# Fitting a minibinder to a DUF6036 protein

How does a small protein grip a surface that is partly greasy and partly charged? This site, on a DUF6036 domain-containing protein from Chloroflexota, sets proline, phenylalanine and histidine among many acidic side chains and a few arginines. Covering nonpolar groups is usually favorable, but taking a charge away from water is costly unless it gains a partner.

Target sequence: MKAVSKRSIQEFFERLGNQYPKNATLSLLGGGAMILLGSSRETLDVDYAGDDIHKNEFQIVIEKIARELGLEIEAVPIEHFVPLPEGSEQRRIHIGQYGNVHVYVFDPYSIALSKLDRGSDRDLDDLVFLLQQNHITLEELERITQEGLTHAGKYDFHPDILAHLQELRNRIK

Starting binder, 72 residues: MEELYERLYGQLPPELRDIFRDMYRQIVEAGKADVVIVKFFHSLIRKSYREGMSVSEVAELVERYTRKYLKQ

Predicted complex (target, then binder):
Amino acid sequence: MKAVSKRSIQEFFERLGNQYPKNATLSLLGGGAMILLGSSRETLDVDYAGDDIHKNEFQIVIEKIARELGLEIEAVPIEHFVPLPEGSEQRRIHIGQYGNVHVYVFDPYSIALSKLDRGSDRDLDDLVFLLQQNHITLEELERITQEGLTHAGKYDFHPDILAHLQELRNRIK
Amino acid sequence: MEELYERLYGQLPPELRDIFRDMYRQIVEAGKADVVIVKFFHSLIRKSYREGMSVSEVAELVERYTRKYLKQ
Repeated sequence: MKAVSKRSIQEFFERLGNQYPKNATLSLLGGGAMILLGSSRETLDVDYAGDDIHKNEFQIVIEKIARELGLEIEAVPIEHFVPLPEGSEQRRIHIGQYGNVHVYVFDPYSIALSKLDRGSDRDLDDLVFLLQQNHITLEELERITQEGLTHAGKYDFHPDILAHLQELRNRIK
Repeated sequence: MEELYERLYGQLPPELRDIFRDMYRQIVEAGKADVVIVKFFHSLIRKSYREGMSVSEVAELVERYTRKYLKQ
């Protein structure tokens, strides 16, 4: 499996805009989002979300382009698995419009919460990147995390998420 | 759905197959099986293992995400 590059992600957007005839929103998550934000981190796949991810037509076009480009592309059902703190829709980062497809990087705080929740070494490195590039602040990330814990498991965080947060603090000192 | 499940199950290394099967049975029993969801879990299992999580760590992650999905 070939590592994903910024150029290959951009080629994917271009082909999607040429081949999908309807208005749609596509938002990147995971390692592909990190690459679009300027990270030198490698990833093996592209994670996406969008209003149309449950429509067969959208999925068929995406899967066809993925095969053409040799990319592994995965839909993320955000409503079930991604924390969506208040204001997440407004914090998405516009990348561009390709035909009728509007492309974004997903809310950096939603991305950050997902990574904090999982808390792997790679996830924590990505969090350091987001902090260093000022896409998120530690104060706001901590506030949102604590809010989620006090609202009766609003996001069903990993039981050790506060330990993950402490490890993040240690990495930025 | 069964054809998709069987294909994805067969693609997994043997040590991960019980994880996928247990997830699938739970969402089928709850009446919540969906193509996007099944593919998501398959990808979650494969990527987490490839990135160095142990079999038990992947199992814990998948069980937590399955419970999260089923609460809704």

Every structure here is a prediction, and every outcome comes from scoring a modelled interface, with nothing measured. Each trial is compared with the current lead, which at first is the starting binder. All swaps are in the binder.

## Trial 1: S43T, E51Q, K68E, Y69Q

Q: Binder Ser43 rests against target Glu74, Glu51 grazes target Arg118, Lys68 meets the target's Tyr155 backbone and Asp156, and Tyr69 lies on target His80 and Phe81. What happens when all four change?

A: The variant scores far below the current lead and cannot be placed reliably on the target. An acid near target Asp156 and the loss of an aromatic ring are plausible causes, though neither is tested alone.

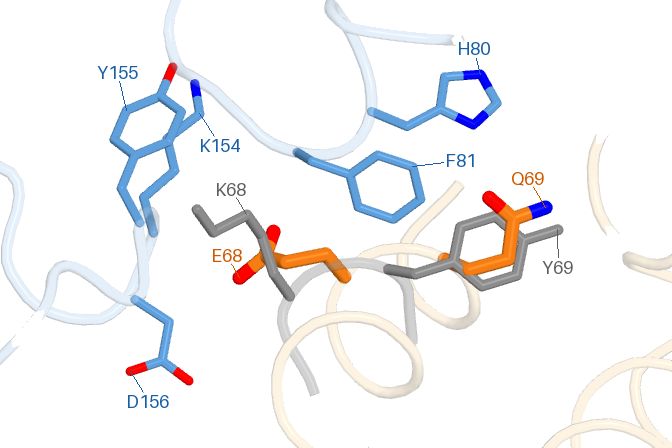
K68E and Y69Q near target His80, Phe81, Tyr155 and Asp156, with old side chains gray, new ones orange and target residues blue. Dashes in these pictures mark polar contacts in a single prediction; the discussion ignores those that don't recur across predictions.

## Trial 2: V36Y, F40K

Q: Binder Val36 touches target His54 and Pro77, while Phe40 covers target Pro77 and Phe81. How do tyrosine and lysine fare in their places?

A: Predicted binding is much weaker. Tyr36 hydrogen-bonds to the target's Gly50 backbone and Lys40 pairs with target Glu74, but binder Lys39 loses its salt bridge to target Glu63. The new polar contacts may be poor compensation for removing a ring from the nonpolar patch.

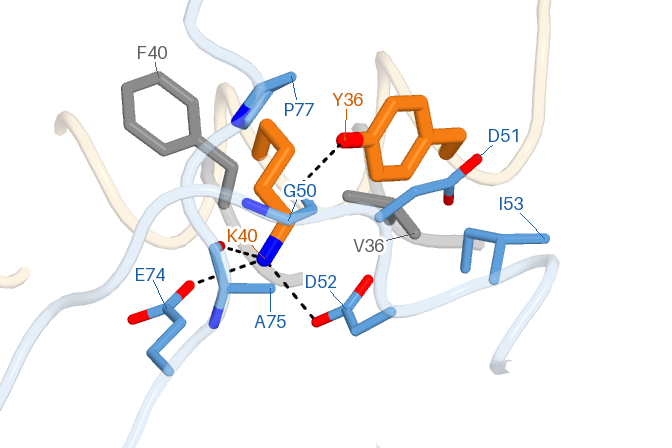
V36Y and F40K with target Gly50, Ile53, Glu74 and Pro77.

## Trial 3: V36K, E51W

Q: Binder Val36 sits by target His54 and Pro77, and Glu51 at the edge of target Arg118. What follows from a lysine at the first and a tryptophan at the second?

A: The predicted effect is strongly negative. No trustworthy bound arrangement emerges, so contacts cannot show which swap is responsible.

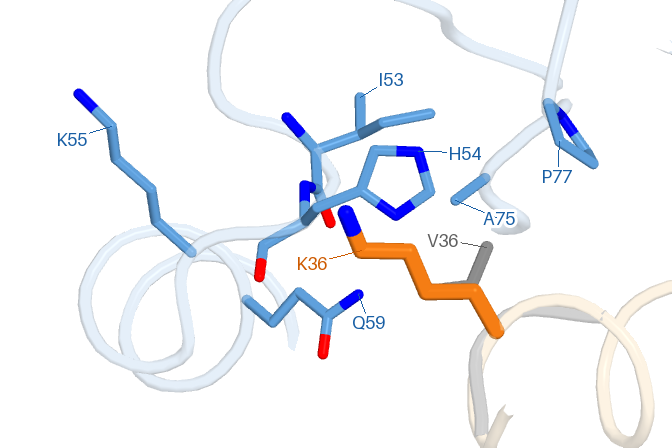
V36K, overlaid on the earlier design's pose, near target His54 and Pro77.

## Trial 4: K71N

Q: Binder Lys71 forms a salt bridge with target Asp156. What does a short, neutral asparagine do there?

A: Predicted binding is essentially unchanged, and the swap is not kept. Asn71 has no lasting hold on the target. The bridge probably adds little, as is common for ion pairs exposed to water.

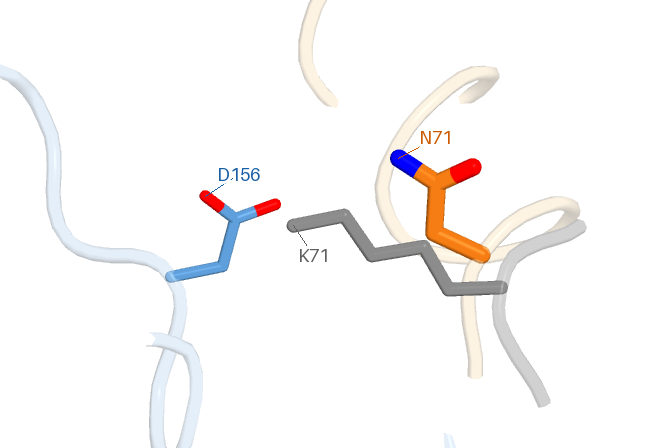
K71N beside target Asp156.

## Trial 5: F41Y, R50Q

Q: Binder Phe41 touches target Phe81, and Arg50 lies along target Leu44 while pairing with Glu72. What if the ring gains a hydroxyl and the arginine becomes glutamine?

A: The variant scores about level with the current lead, which stays. Tyr41 keeps the ring contact, whereas Gln50 only brushes target Leu44. The Glu72 bridge appears dispensable in this combination.

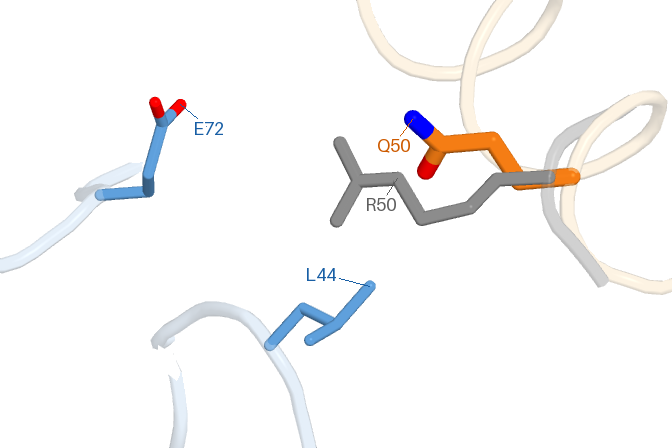
R50Q with target Leu44 and Glu72.

## Trial 6: M53F

Q: Met53, in a binder loop, has no persistent contact with the target. Does phenylalanine make a difference?

A: Predicted binding is stronger, and M53F enters the current lead. Phe53 settles against target Arg118 and Ser120. A flat ring suits arginine's broad side chain, so it probably extends the interface where flexible methionine does not.

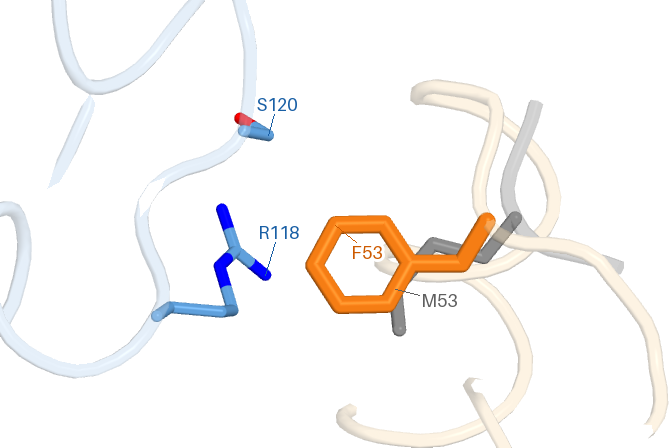
M53F with target Arg118 and Ser120.

## Trial 7: K47R, R50M, F53Q, K68I

Q: Binder Lys47 bridges target Asp45 and Asp47, Arg50 pairs with target Glu72, Phe53 covers target Arg118 and Ser120, and Lys68 touches target Asp156. How does this set of swaps compare?

A: It scores below the current lead. Arg47 keeps the bridges and adds target Glu74, and Ile68 reaches target Phe81. However, Met50 gives up Glu72, Gln53 disengages, and binder Ser48 and Glu51 lose their bonds to target Arg118. Weaker coverage of Arg118 would fit the previous trial, but the causes are entangled.

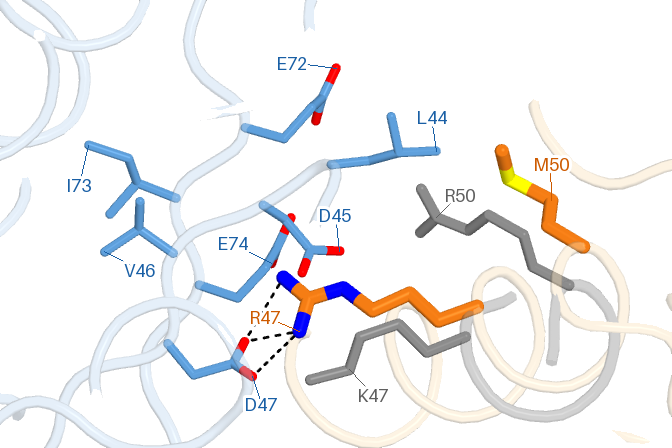
K47R and R50M near target Leu44, Asp45, Asp47, Glu72 and Glu74.

## Trial 8: D34E, V35T, K47L, Q72R

Q: Binder Asp34 and Val35 skim target His54 and Gln59, respectively. Lys47 pairs with target Asp45 and Asp47, and Gln72 hydrogen-bonds to target His80. What comes of replacing them?

A: Predicted binding is sharply reduced. Glu34 and Thr35 drift out of contact, Leu47 hardly meets target Asp45, and Arg72 loses the His80 hydrogen bond. Leucine cannot balance the target's aspartates, which may account for part of the drop.

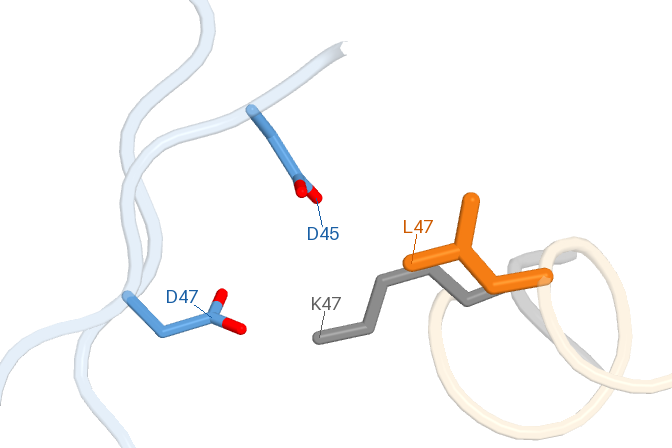
K47L with target Asp45 and Asp47.

## Trial 9: D18E, V35E

Q: Binder Asp18 makes no regular target contact, and Val35 only grazes target Gln59. What is the effect of glutamate at both?

A: The predicted effect is negligible, so the current lead stands. Neither glutamate engages the target, suggesting that both positions lie outside the working interface.

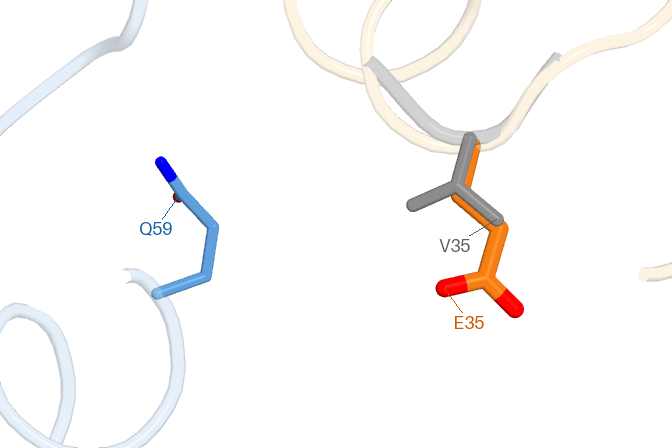
V35E near target Gln59.

## Trial 10: R64P, Q72F

Q: Binder Arg64 bridges target Asp117, bonds to the Asp156 backbone and leans on His158. Gln72 hydrogen-bonds to target His80. How do proline and phenylalanine compare?

A: They score far below the current lead. Pro64 loses the arginine's contacts, and Phe72 touches target His80 without a hydrogen bond. Proline also lacks a backbone NH and may distort the binder's fourth helix.

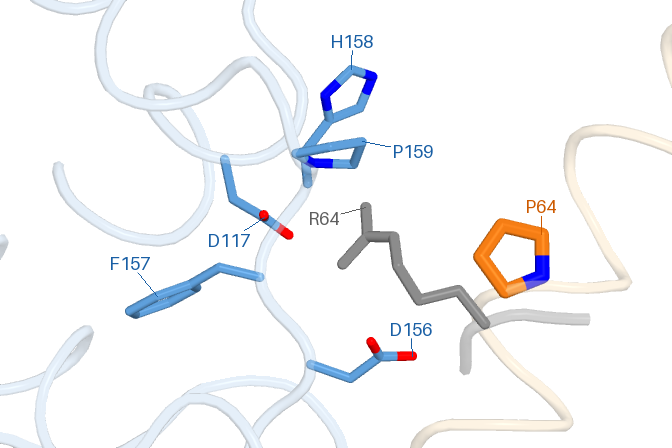
R64P with target Asp117, Asp156 and His158.

## Trial 11: V36K, R46E

Q: Binder Val36 now contacts target Ile53, His54 and Pro77, while Arg46 pairs with target Glu72 and Glu74. What happens with a new lysine and a charge reversal?

A: Predicted binding is about the same, and neither swap is carried forward. Lys36 just reaches target Pro77, Glu46 makes no stable contact, and binder Lys39 parts from target Glu63. The contacts do not explain this tolerance. It casts some suspicion on E51W in trial 3, although the lead differs.

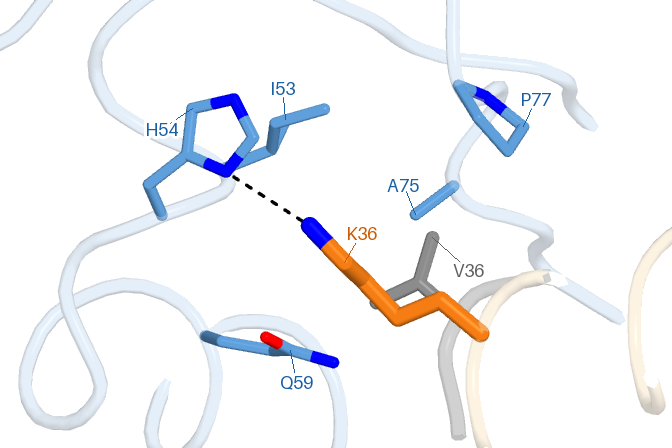
V36K near target Ile53, His54 and Pro77.

## Trial 12: V36I, F40Y, L61E, K68R

Q: Binder Val36 and Phe40 flank target Pro77, with Phe40 also on Val76 and Phe81. Leu61 brushes target Arg118, and Lys68 rests on target Asp156. Where do these four swaps leave the design?

A: Predicted binding is improved, and all four join the current lead. Ile36 and Tyr40 keep target Pro77 covered, and Glu61 pairs with target Arg118. Arg68 bonds to the target's Phe81 and Asp156 backbones and takes over the Asp117 bridge from binder Arg64. Arginine's several hydrogen-bond donors plausibly suit this oxygen-rich spot, but the credit belongs to the group.

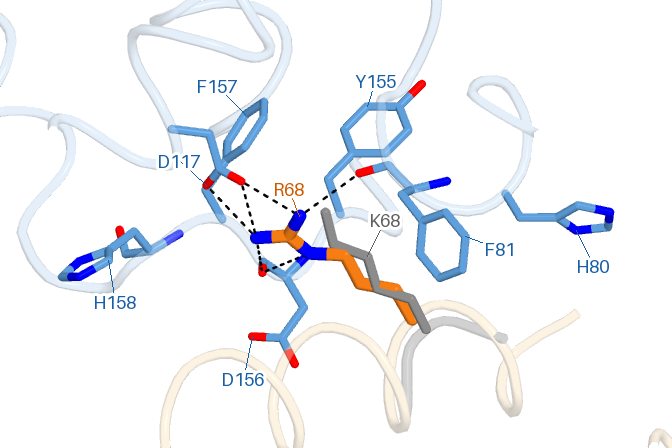
K68R with target Phe81, Asp117 and Asp156.

## Trial 13: L44M

Q: Binder Leu44 has no consistent partner on the target. What does the more flexible methionine do?

A: The design scores level with the current lead, and Leu44 stays. Met44 finds no partner either. Binder Arg64 regains target Asp117 while Arg68 releases the target's Phe81 backbone, apparently at little net cost.

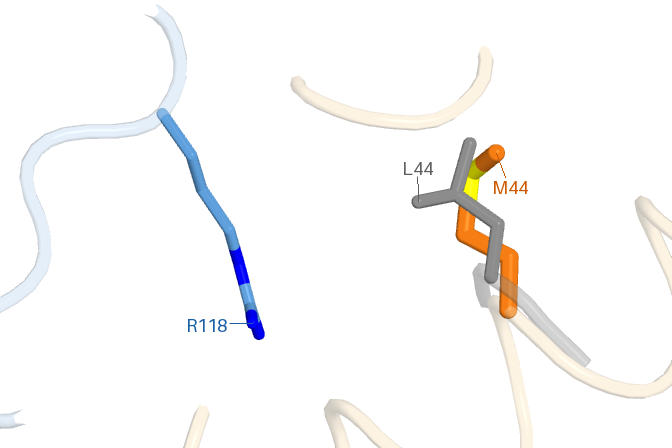
L44M near target Arg118.

## Trial 14: P14E, S48T

Q: Binder Pro14 lies in the second helix, out of contact with the target, and Ser48 hydrogen-bonds to target Arg118. How do glutamate and threonine perform?

A: The predicted effect is positive, and both swaps pass into the current lead. Glu14 stays off the interface, and Thr48 only skims target Arg118. Binder Glu61 now touches that arginine without a salt bridge, and Arg64 recovers target Asp117. These contacts offer no clear explanation; a subtle change in the binder's fold is possible.

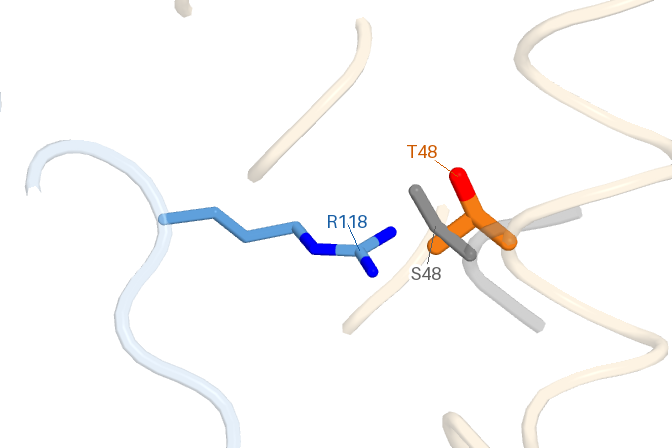
S48T beside target Arg118.

## Trial 15: F41I, R50F

Q: Binder Phe41 meets target Phe81, while Arg50 lies on target Leu44 and bridges Asp45 and Glu72. What if they become isoleucine and phenylalanine?

A: Predicted binding is weaker. Ile41 scarcely reaches target Phe81, Phe50 leaves the interface, and binder Arg46 loses target Glu74. Since trial 5 tolerates losing Arg50 while keeping a ring at 41, the missing ring is a reasonable suspect, though Phe50 may contribute.

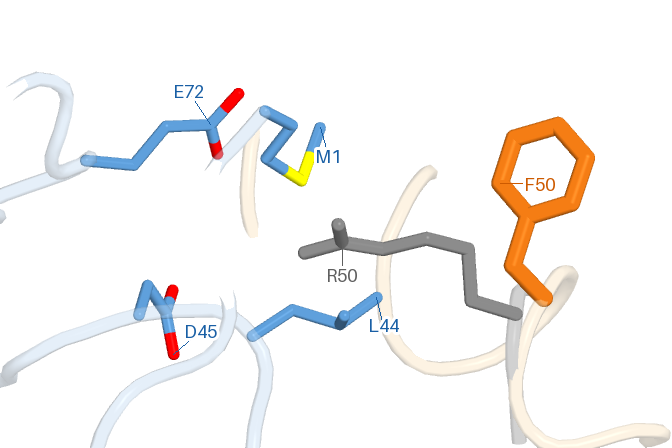
R50F near target Leu44, Asp45 and Glu72.

## Trial 16: Y40D, K47L

Q: Binder Tyr40 spans target Val76, Pro77 and Phe81, and Lys47 pairs with target Asp45 and Asp47. What results from aspartate at 40 and leucine at 47?

A: Predicted binding is greatly reduced, and the binder sits differently on the target. Asp40 hydrogen-bonds to target His80, Leu47 lies against target Asp47, Glu74 and Val76, and binder Ile36 and Ile37 slip off target Pro77. Putting charge on the nonpolar patch and hydrocarbon among the acids probably mismatches both regions.

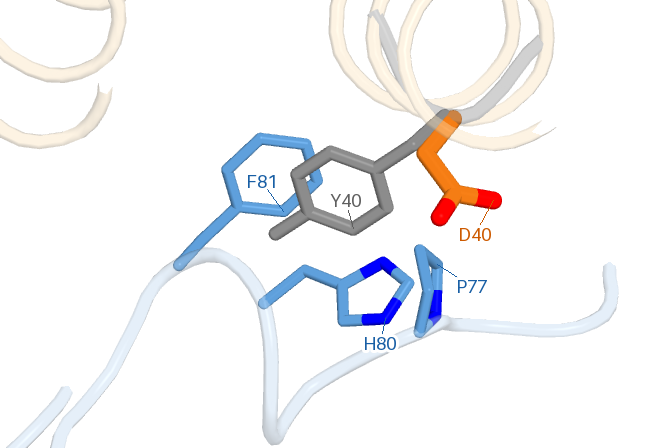
Y40D with target Pro77, His80 and Phe81, the old binder overlaid on the new pose.

## Trial 17: R64G

Q: Binder Arg64 pairs with target Asp117 and rests on His158, with binder Arg68 also bridging that aspartate. What does removing the side chain at 64 do?

A: The variant scores below the current lead. Gly64 offers no contact, and binder Phe53 loses target Arg118, although Arg68 gains target Phe157. This lone swap shows that the position matters to the prediction, perhaps through its contacts, perhaps because glycine loosens the helix.

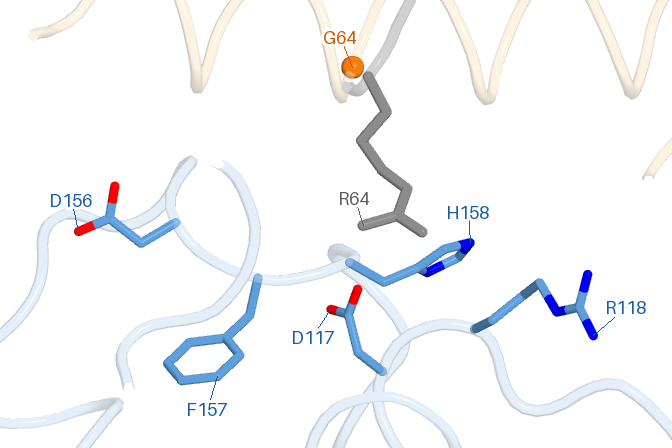
R64G near target Asp117, Arg118 and His158.

## Trial 18: Y65F, R68Y

Q: Binder Tyr65 touches target Phe81, and Arg68 bridges target Asp117 and bonds to the Asp156 backbone. How do phenylalanine and tyrosine fare there?

A: The predicted effect is negative. Phe65 keeps the ring contact. Tyr68 meets target His80, Tyr155 and Asp156 and bonds to the Lys154 backbone, but cannot form the Asp117 bridge, and binder Glu61 ends up near that like-charged aspartate. Losing the positive charge is the likelier cause.

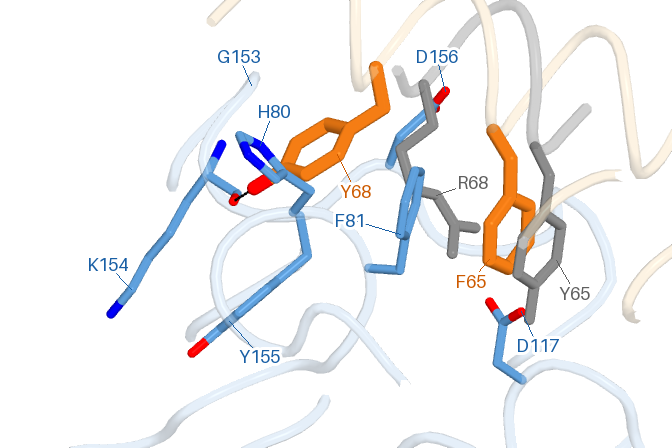
R68Y and Y65F with target His80, Phe81, Asp117, Lys154 and Asp156.

## The resulting design

The best design comes from trial 14 and carries P14E, V36I, F40Y, S48T, M53F, L61E and K68R. It scores far above the starting binder, with a confidently predicted interface.

Final sequence: MEELYERLYGQLPEELRDIFRDMYRQIVEAGKADVIIVKYFHSLIRKTYREGFSVSEVAEEVERYTRRYLKQ

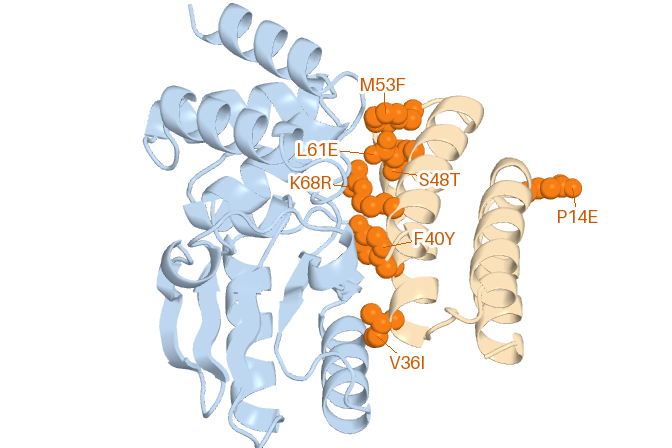
The final complex, with the target pale blue, the binder pale orange and side chains that differ from the start as orange spheres.

## What this target wants

The predictions favor nonpolar cover over target Pro77, His80 and Phe81, supplied by binder Ile36, Ile37 and aromatic rings at 40, 41, 65 and 69. They also favor phenylalanine at binder position 53, against target Arg118 and Ser120, the only gain traced to a single swap.

Around that core, the favored design pairs binder Lys47 with target Asp45 and Asp47, and binder Arg64 and Arg68 with target Asp117. Binder Glu51 and Glu61 sit by target Arg118, and Gln72 hydrogen-bonds to target His80. The salt bridges from binder positions 46, 50 and 71 look more expendable.

The predictions argue against glycine at binder position 64. On evidence from combined swaps, they also disfavor proline there, a charge at 40, leucine at 47, and losing the ring at 41 or the positive charge at 68.